# Redesigning a minibinder against DNA-binding protein HU

The target is DNA-binding protein HU.

Target sequence: MDLQTISKKQLVAEVAQTVEMTQKDAGAVIDEFIRLIGKYLSENKEVSIPKFGLFHNSLRGARTMKNLKTGQMYTASPVYVPILRFYDGIKEEINQSLKPEQPQ

Starting minibinder: MMMSSLSGGDRRKREAIARAKSAVRPFLDYRRRRSRRRSSRRRGTTDTTTDDRAVVRAVLSAVDALIEAVILSSS

Computed backbone of the complex, before any changes:
Amino acid sequence: MDLQTISKKQLVAEVAQTVEMTQKDAGAVIDEFIRLIGKYLSENKEVSIPKFGLFHNSLRGARTMKNLKTGQMYTASPVYVPILRFYDGIKEEINQSLKPEQPQ
Amino acid sequence: MMMSSLSGGDRRKREAIARAKSAVRPFLDYRRRRSRRRSSRRRGTTDTTTDDRAVVRAVLSAVDALIEAVILSSS
């Protein structure tokens, strides 16, 4: 049994067919959407898509540095980590479709 | 009686598809114009600040409509 991974090309083809547009046009919209997400996250802005999710940064890895006077170790190396937080509607749809096995 | 018994959900799906197609058109037109300029002449600093917000809104509106259409298609 193989795990199936859907490529961007396959996704574009399915969107184009569902929405009845060319793959070239659907691909252009999807490419620009991806670019805009990266752009706004780099500006530390959020992108919210109703019924889907929120793209935002989380500041992580904020660590203490070693204090030479007290000898306590910490490292200050904060990094922004991009996060997609799915809204409840998506989570509900997934679980209605997959219906994970329940304990009896 | 043989009628095309489209429920309210099917009608909403078709309307969402139409909205998506309409929402993407301004972006596709803008991209076509920009691509033509870049291939024929004039490079370097290209500034389209007045179009940037309209293009962003068009793309986000199109994505919103596409998501709605896909969700309705799976119902």
């Amino acid at each position: 049994m193989d795990l199936q991974t859907i490529s961007k090309k396959q996704l574009v083809a399915e969107v184009a067919q569902t929405v009845e547009m060319t793959q070239k046009d659907a691909g252009a919209v999807i490419d620009e959407f991806i670019r805009l997400i990266g752009k706004y996250l780099s500006e530390n802005k959020e992108v919210s898509i109703p019924k889907f999710g929120l793209f935002h940064n989380s500041l992580r890895g904020a660590r203490t540095m070693k204090n030479l006077k007290t000898g306590q170790m910490y490292t200050a190396s904060p990094v922004y980590v991009p996060i997609l937080r799915f809204y409840d509607g998506i989570k509900e749809e997934i679980n209605q479709s997959l219906k994970p096995e329940q304990p009896q | 009686m043989m009628m095309s018994s489209l429920s309210g959900g099917d009608r909403r799906k078709r309307e969402a598809i139409a909205r998506a197609k309409s929402a993407v058109r301004p972006f596709l037109d803008y991209r076509r114009r920009r691509s033509r300029r870049r291939s024929s002449r004039r490079r370097g600093t290209t500034d389209t600040t007045t179009d940037d917000r309209a293009v962003v809104r068009a793309v986000l509106s199109a994505v919103d409509a596409l998501i709605e259409a896909v969700i309705l298609s799976s119902s």

Every structure and every verdict on binding below comes from computation, not from an experiment.

## 1. Leu60Phe + Ile67Met

What happens when two greasy residues on the binder's second helix are swapped for other greasy residues, Leu60 for Phe and Ile67 for Met? Predicted affinity rises, and the mutant becomes the running best. The starting design has no reliable modelled pose, so there are no earlier contacts to compare. In the new model, Phe60 lies against the target's Phe33, Leu36 and Val47, while Met67 rests on the target's Ile49 and Phe52. A broad aromatic ring probably suits this oily patch, but the two mutations came together and can't be credited separately.

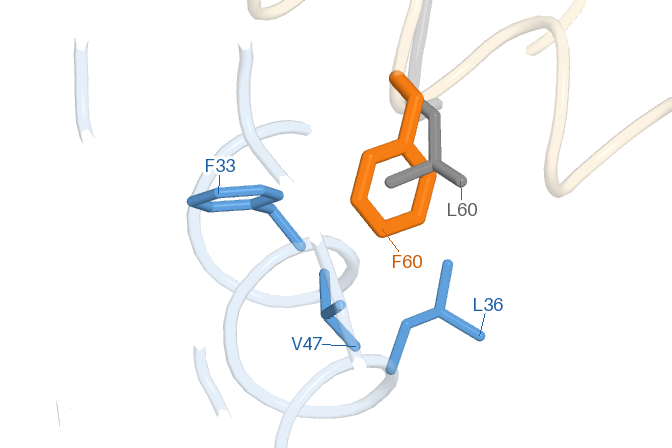
Leu60Phe, with the old side chain in gray, the new one in orange and the target's Phe33, Leu36 and Val47 in blue. Dashes in these pictures mark polar contacts in a single prediction; only those that persist from model to model count as bonds in the text.

## 2. Ile17Lys

On the binder's first helix, Ile17 sits against the target's Val19, next door to the acidic Glu20. Would a positive charge do better there? Predicted affinity hardly moves with Ile17Lys, so the running best stays as it is. The mutation trades one kind of contact for another: the packing on Val19 goes, and Lys17 forms a salt bridge with the target's Glu20. The gain in charge pairing may roughly offset the lost greasy contact.

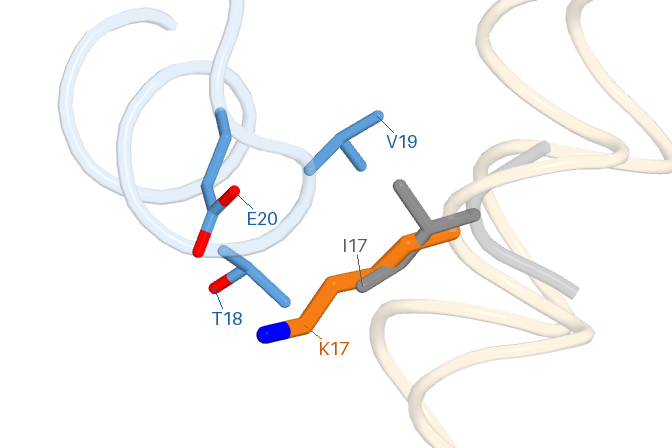
Ile17Lys, shown with the target's Thr18, Val19 and Glu20.

## 3. Leu66Asp

Can the second helix carry an acidic residue at position 66? With Leu66Asp, predicted affinity falls sharply, and the mutation is dropped. In the running best, Leu66 nestles against two greasy target residues, Val15 and Val19. The mutant has no trustworthy pose, so its own contacts can't be read. The likely reason is simple: Asp is charged and prefers water, and nothing about two valines compensates it for leaving water behind.

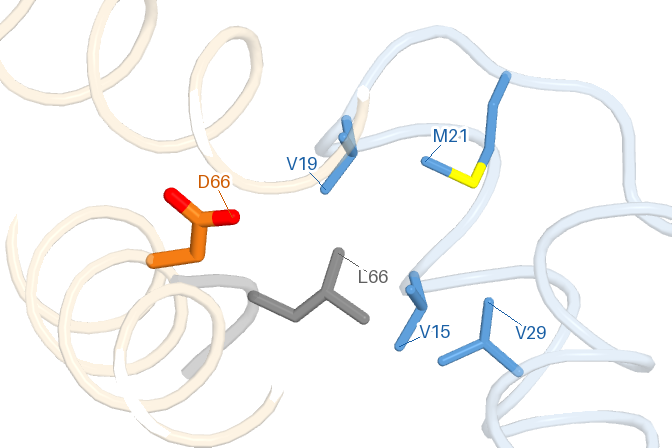
Leu66Asp laid onto the earlier design's pose, with the target's Val15, Val19, Met21 and Val29.

## 4. Val59Thr

Val and Thr are nearly the same size, but Thr carries a hydroxyl group. Does that matter at position 59 of the second helix? Predicted affinity rises with Val59Thr, which joins the running best. Oddly, the residue's own contacts don't change: before and after, it packs against the target's Glu32, Phe33 and Leu36. The differences lie elsewhere. The binder's Arg34 now pairs with the target's Glu32, though it also sits near the like-charged Arg35, and Ala62 reaches the target's Val29. Val56 loses its contact with Tyr40. The new salt bridge may help, but the model doesn't show how the mutation would cause it.

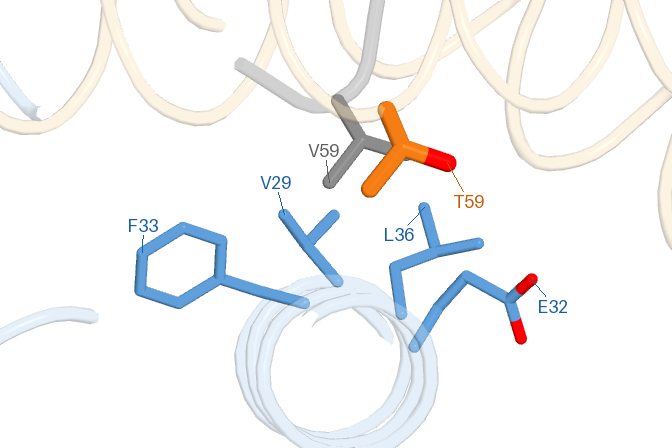
Val59Thr, shown with the target's Val29, Glu32, Phe33 and Leu36.

## 5. Ile17Val + Arg34His + Phe60Gln

How does the binder fare with a smaller residue at 17, a weaker base at 34 and a polar side chain at 60? Predicted affinity drops steeply for this triple mutant, and the running best is unchanged. Before, Ile17 touched the target's Val19 and Glu20, Arg34 paired with Glu32, and Phe60 covered Phe33, Leu36, Tyr40 and Val47. Afterward, no dependable pose remains. Polar Gln is a poor match for the largely greasy surface under Phe60, which makes it a plausible culprit, but the three mutations can't be separated here.

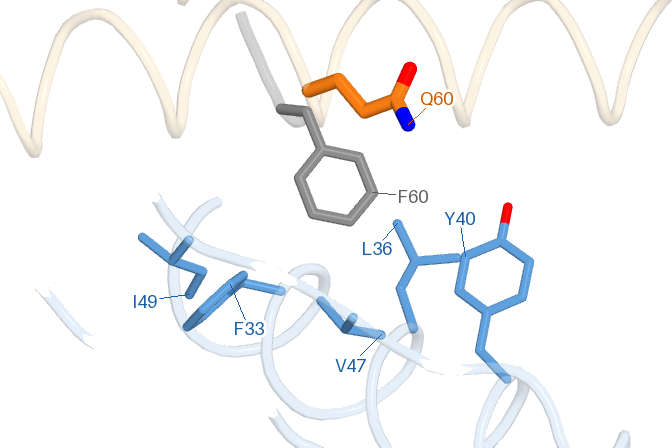
Phe60Gln, shown with the target's Phe33, Leu36, Tyr40, Val47 and Ile49.

## 6. Lys21Met + Phe27Met

Met is flexible and greasy. Can it stand in for both a lysine and a phenylalanine on the first helix? This double mutant's predicted affinity falls a long way, so neither mutation is kept. In the running best, the side chain of Lys21 makes a salt bridge with the target's Glu20 and a hydrogen bond to that residue's backbone. Phe27 lies across Ala28, Val29 and Glu32. The mutant gives no credible pose. Met21 has no charge to offer Glu20, which probably hurts, though how much of the fall belongs to position 27 is unknown.

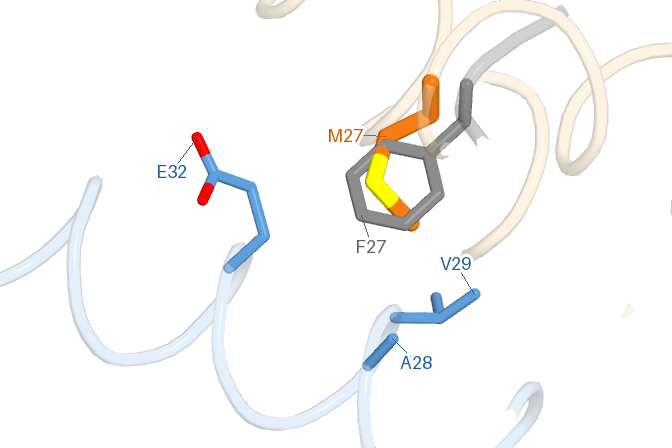
Phe27Met, shown with the target's Ala28, Val29 and Glu32.

## 7. Ile17Lys + Lys21Arg + Ser22Ala

What if Ile17Lys returns, now alongside Lys21Arg and Ser22Ala on the same helix? Predicted affinity rises, and all three mutations enter the running best. Lys17 gives up its predecessor's packing on Val19 and pairs with the target's Glu20. Arg21 keeps a salt bridge to Glu20, while its side-chain hydrogen bond moves to the backbone of Val19. Position 22 has no lasting target contact either way. Farther along, the binder's Val70 now meets the target's Val15. Two positive charges near one acidic residue seem a sensible match, but the trio shares the credit.

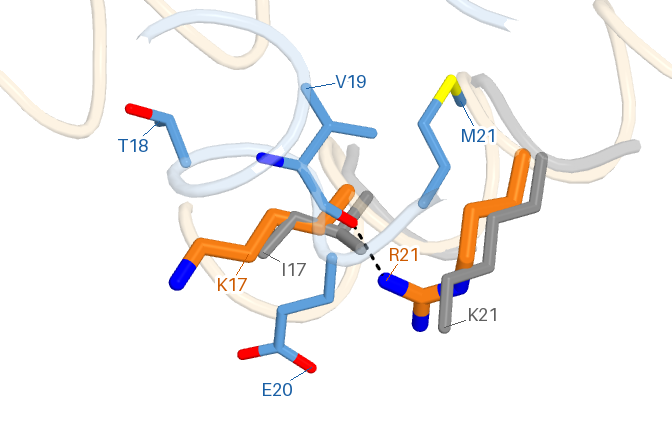
Ile17Lys and Lys21Arg, shown with the target's Thr18, Val19, Glu20 and Met21.

## 8. Phe27Lys + Thr59Ser

Could position 27 take a positive charge, given that the target's Glu32 is close by, while Thr59 is trimmed to Ser? The prediction is a large fall in affinity, and the running best stands. Phe27 had been resting on Ala28, Val29 and Glu32, and Thr59 on Glu32, Phe33 and Leu36; the mutant has no pose firm enough to show what replaces them. Losing the aromatic ring is the more drastic change and so perhaps the costlier, but this pairing doesn't prove it.

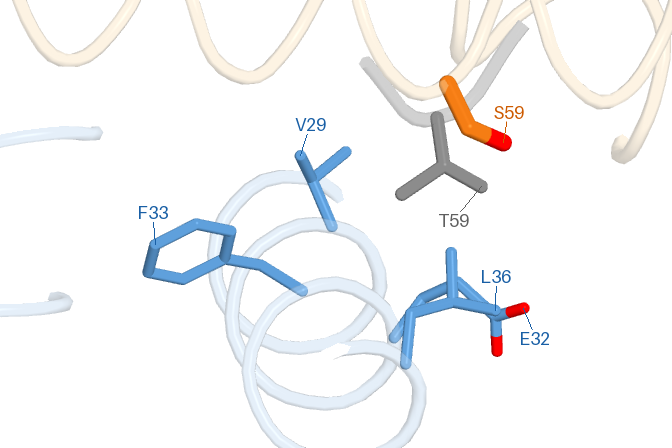
Thr59Ser, shown with the target's Val29, Glu32, Phe33 and Leu36.

## 9. Ala20Leu + Phe27Tyr + Leu28Ile

These three changes on the first helix look gentle: a larger greasy residue at 20, an extra hydroxyl at 27 and a reshaped side chain at 28. Are they? Predicted affinity falls sharply, and none is carried forward. Ala20 had only grazed the target's Val19 and Met21, Phe27 covered Ala28, Val29 and Glu32, and Leu28 leaned on Asp25. No reliable pose survives. Leu20 may be too bulky for its spot, or Tyr's hydroxyl may be unwelcome at 27; the model can't say which.

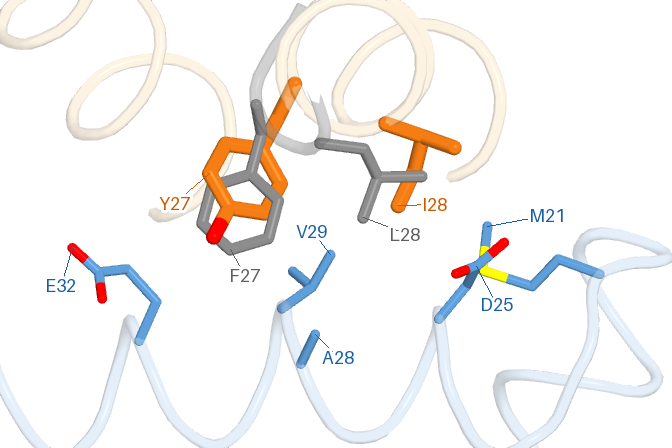
Phe27Tyr and Leu28Ile, shown with the target's Met21, Asp25, Ala28, Val29 and Glu32.

## 10. Phe27Leu + Phe60Val

How much of the two phenylalanines' work can smaller, non-aromatic residues do? With both replaced, predicted affinity falls far below the running best, which is retained. This time the pose is readable. Leu27 still touches Val29 and Glu32 but loses Ala28. Val60 keeps no steady contact, where Phe60 had packed against Phe33, Leu36, Val47 and Ile49. Met67 and Val70 also lose their hold on Ile49 and Val15. The binder's Arg31 gains a salt bridge with Glu32, evidently not enough to compensate. Val is probably too small to fill Phe60's place.

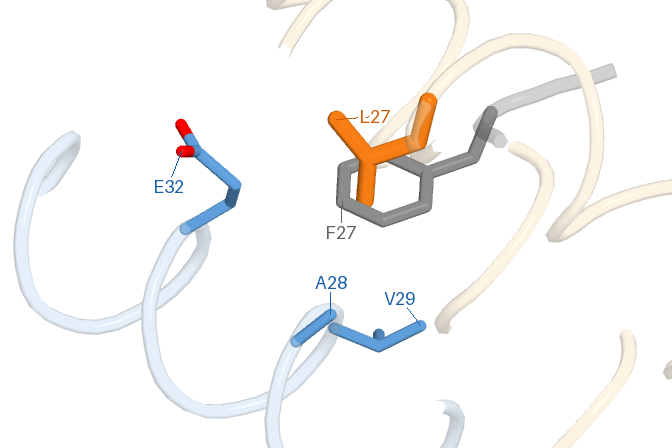
Phe27Leu, shown with the target's Ala28, Val29 and Glu32.

## 11. Leu28Arg + Phe60Val

Does Phe60Val fare differently when its partner is Leu28Arg, which puts a positive charge beside the target's Asp25? Again predicted affinity falls sharply, and the running best holds. Arg28 does what its charge suggests, keeping Leu28's contact with Asp25 and adding a salt bridge. Val24 also comes to rest on Asp25. Val60, however, once more loses all four of Phe60's partners. The small side chain at 60 is the likelier problem, although Arg28 hasn't been tested alone.

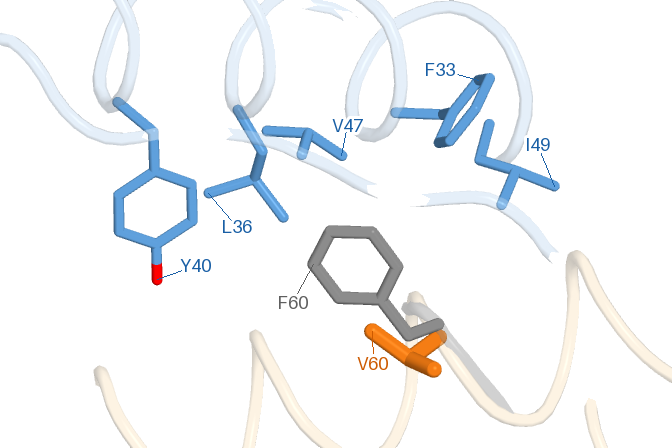
Phe60Val, shown with the target's Phe33, Leu36, Tyr40, Val47 and Ile49.

## 12. Ala62Tyr

Ala62, on the second helix, touches the target's Val29. Would a big aromatic side chain make more of that position? Ala62Tyr brings a large fall in predicted affinity and is discarded. There is no confident model of the mutant, so any clash has to be inferred rather than seen. Tyr is far larger than Ala, and the simplest reading is that the space between helix and target can't hold it.

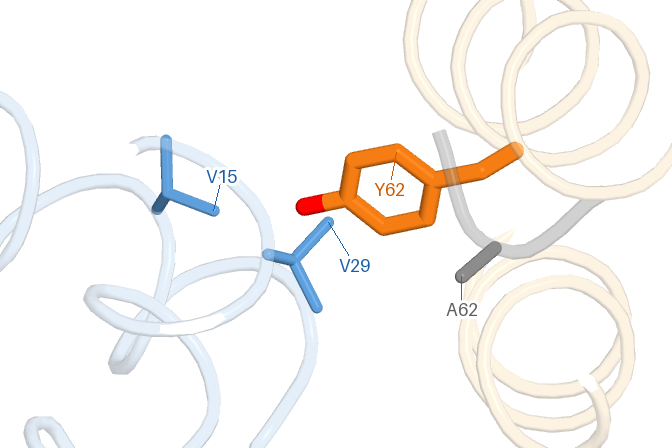
Ala62Tyr, shown with the target's Val15 and Val29.

## 13. Val55Leu + Ser73Asn

Do changes at the fringe of the contact area count for anything? Here Val55 becomes the longer Leu, and Ser73 becomes the larger, still polar Asn, both on the second helix. Predicted affinity rises, and the pair joins the running best. The contacts don't explain why: position 55 only brushes the target's Glu32 before and after, and position 73 does the same with Thr18. The benefit can't be assigned to either mutation.

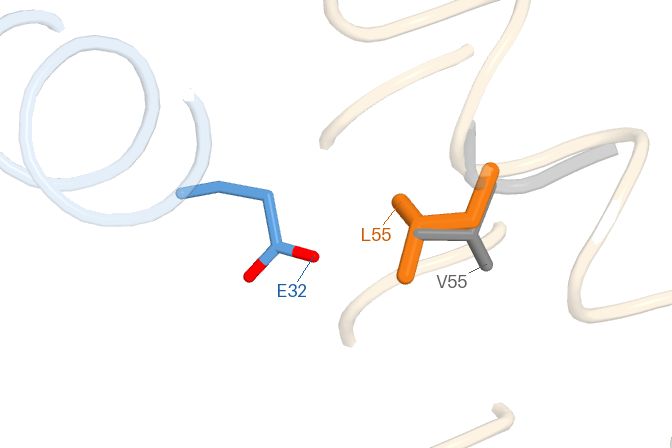
Val55Leu, shown with the target's Glu32.

## 14. Met67Leu + Val70Ser

Near the end of the second helix, can Met67 be shortened to Leu and Val70 made polar? Predicted affinity falls, though less drastically than in the steepest drops, and the running best remains. Leu67 merely skims Ile49, where Met67 had packed firmly. Ser70 has only light contact with Val15, Thr18 and Val19, in place of Val70's solid packing on Val15. Arg21 gains a salt bridge with Glu20, but the total still drops. Weaker greasy packing probably accounts for it, with the shares unknown.

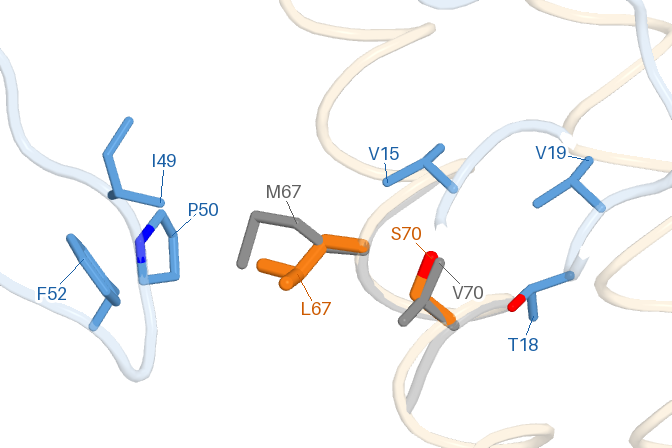
Met67Leu and Val70Ser, shown with the target's Val15, Thr18, Val19, Ile49, Pro50 and Phe52.

## 15. Arg14Glu + Arg38Lys

What do charges at the edges of the first helix contribute? Arg14Glu reverses one, while Arg38Lys keeps the sign but changes the side chain. Predicted affinity stays about level, and neither mutation is adopted. Arg14 had no steady partner; Glu14 ends up near the like-charged Glu20. Arg38 had sat near the target's Arg35, and Lys38 has no lasting contact. A little repulsion gained and a little lost may cancel out.

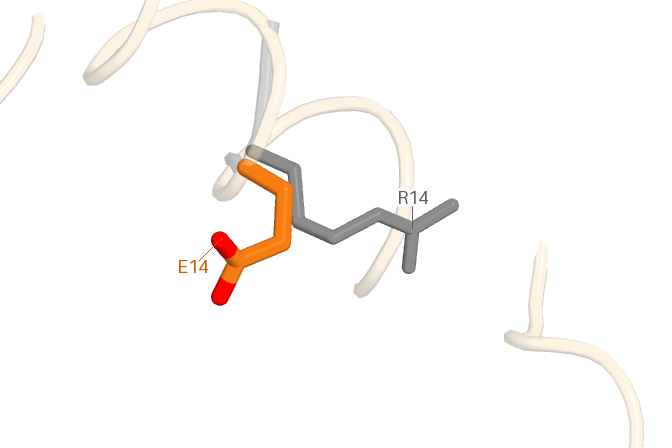
Arg14Glu, with no target residue close enough to be drawn.

## 16. Val56Ala

Is the full size of Val56 needed on the second helix? Val56Ala leaves predicted affinity essentially unchanged, so the running best keeps its valine. Both side chains pack against the target's Leu36, and in the mutant Phe60 also reaches Tyr40. The smaller residue apparently still does enough here.

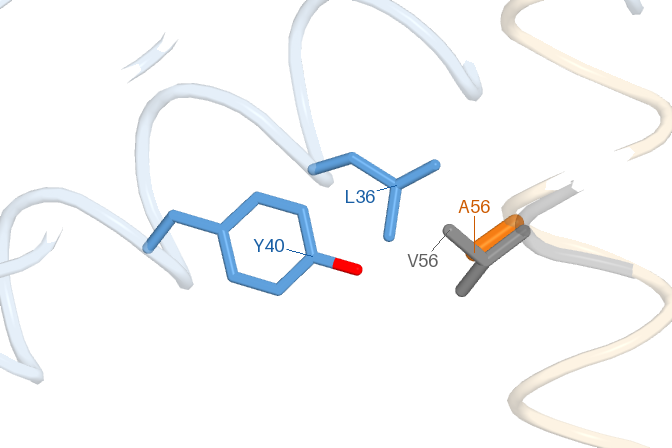
Val56Ala, shown with the target's Leu36 and Tyr40.

The overall best is therefore the mutant that added Val55Leu + Ser73Asn, predicted to bind far better than the starting design and modelled with a confident interface.

Final sequence: MMMSSLSGGDRRKREAKARARAAVRPFLDYRRRRSRRRSSRRRGTTDTTTDDRALVRATFSAVDALMEAVILNSS

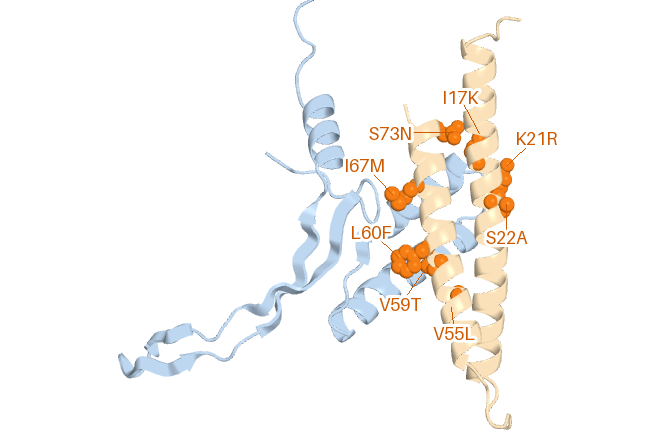
The whole final complex, with the target in pale blue, the binder in pale orange and the side chains that differ from the start as orange spheres.

## What this target wants from a binder

The predictions favor two binder helices that present greasy side chains to the target, with positive charges placed where the target is acidic.

On the second helix, position 66 wants a greasy residue such as Leu; Asp alone is enough to undo the predicted binding. Position 62 wants to stay small, since Tyr alone does similar damage. Position 60 appears to want Phe, which covers Phe33, Leu36, Val47 and Ile49: Gln and Val both appear in mutants that fall sharply, though always with other mutations. Thr is favored over Val at 59, for reasons the contacts leave open. Met67 and Val70 look worth keeping as a pair, while position 56 tolerates either Val or Ala.

On the first helix, Phe27 seems important. Met, Lys, Tyr and Leu all feature in steep falls, but never alone. Positions 17 and 21 suit positive side chains near Glu20, although Lys17 by itself changes little. Arg34 can pair with Glu32, despite having Arg35 nearby.

What to avoid, then, is charge against the valines, bulk at position 62 and, more tentatively, any trimming of the two phenylalanines. A new salt bridge is no substitute for that packing: in the mutants that gained one while losing greasy contacts, predicted affinity still fell.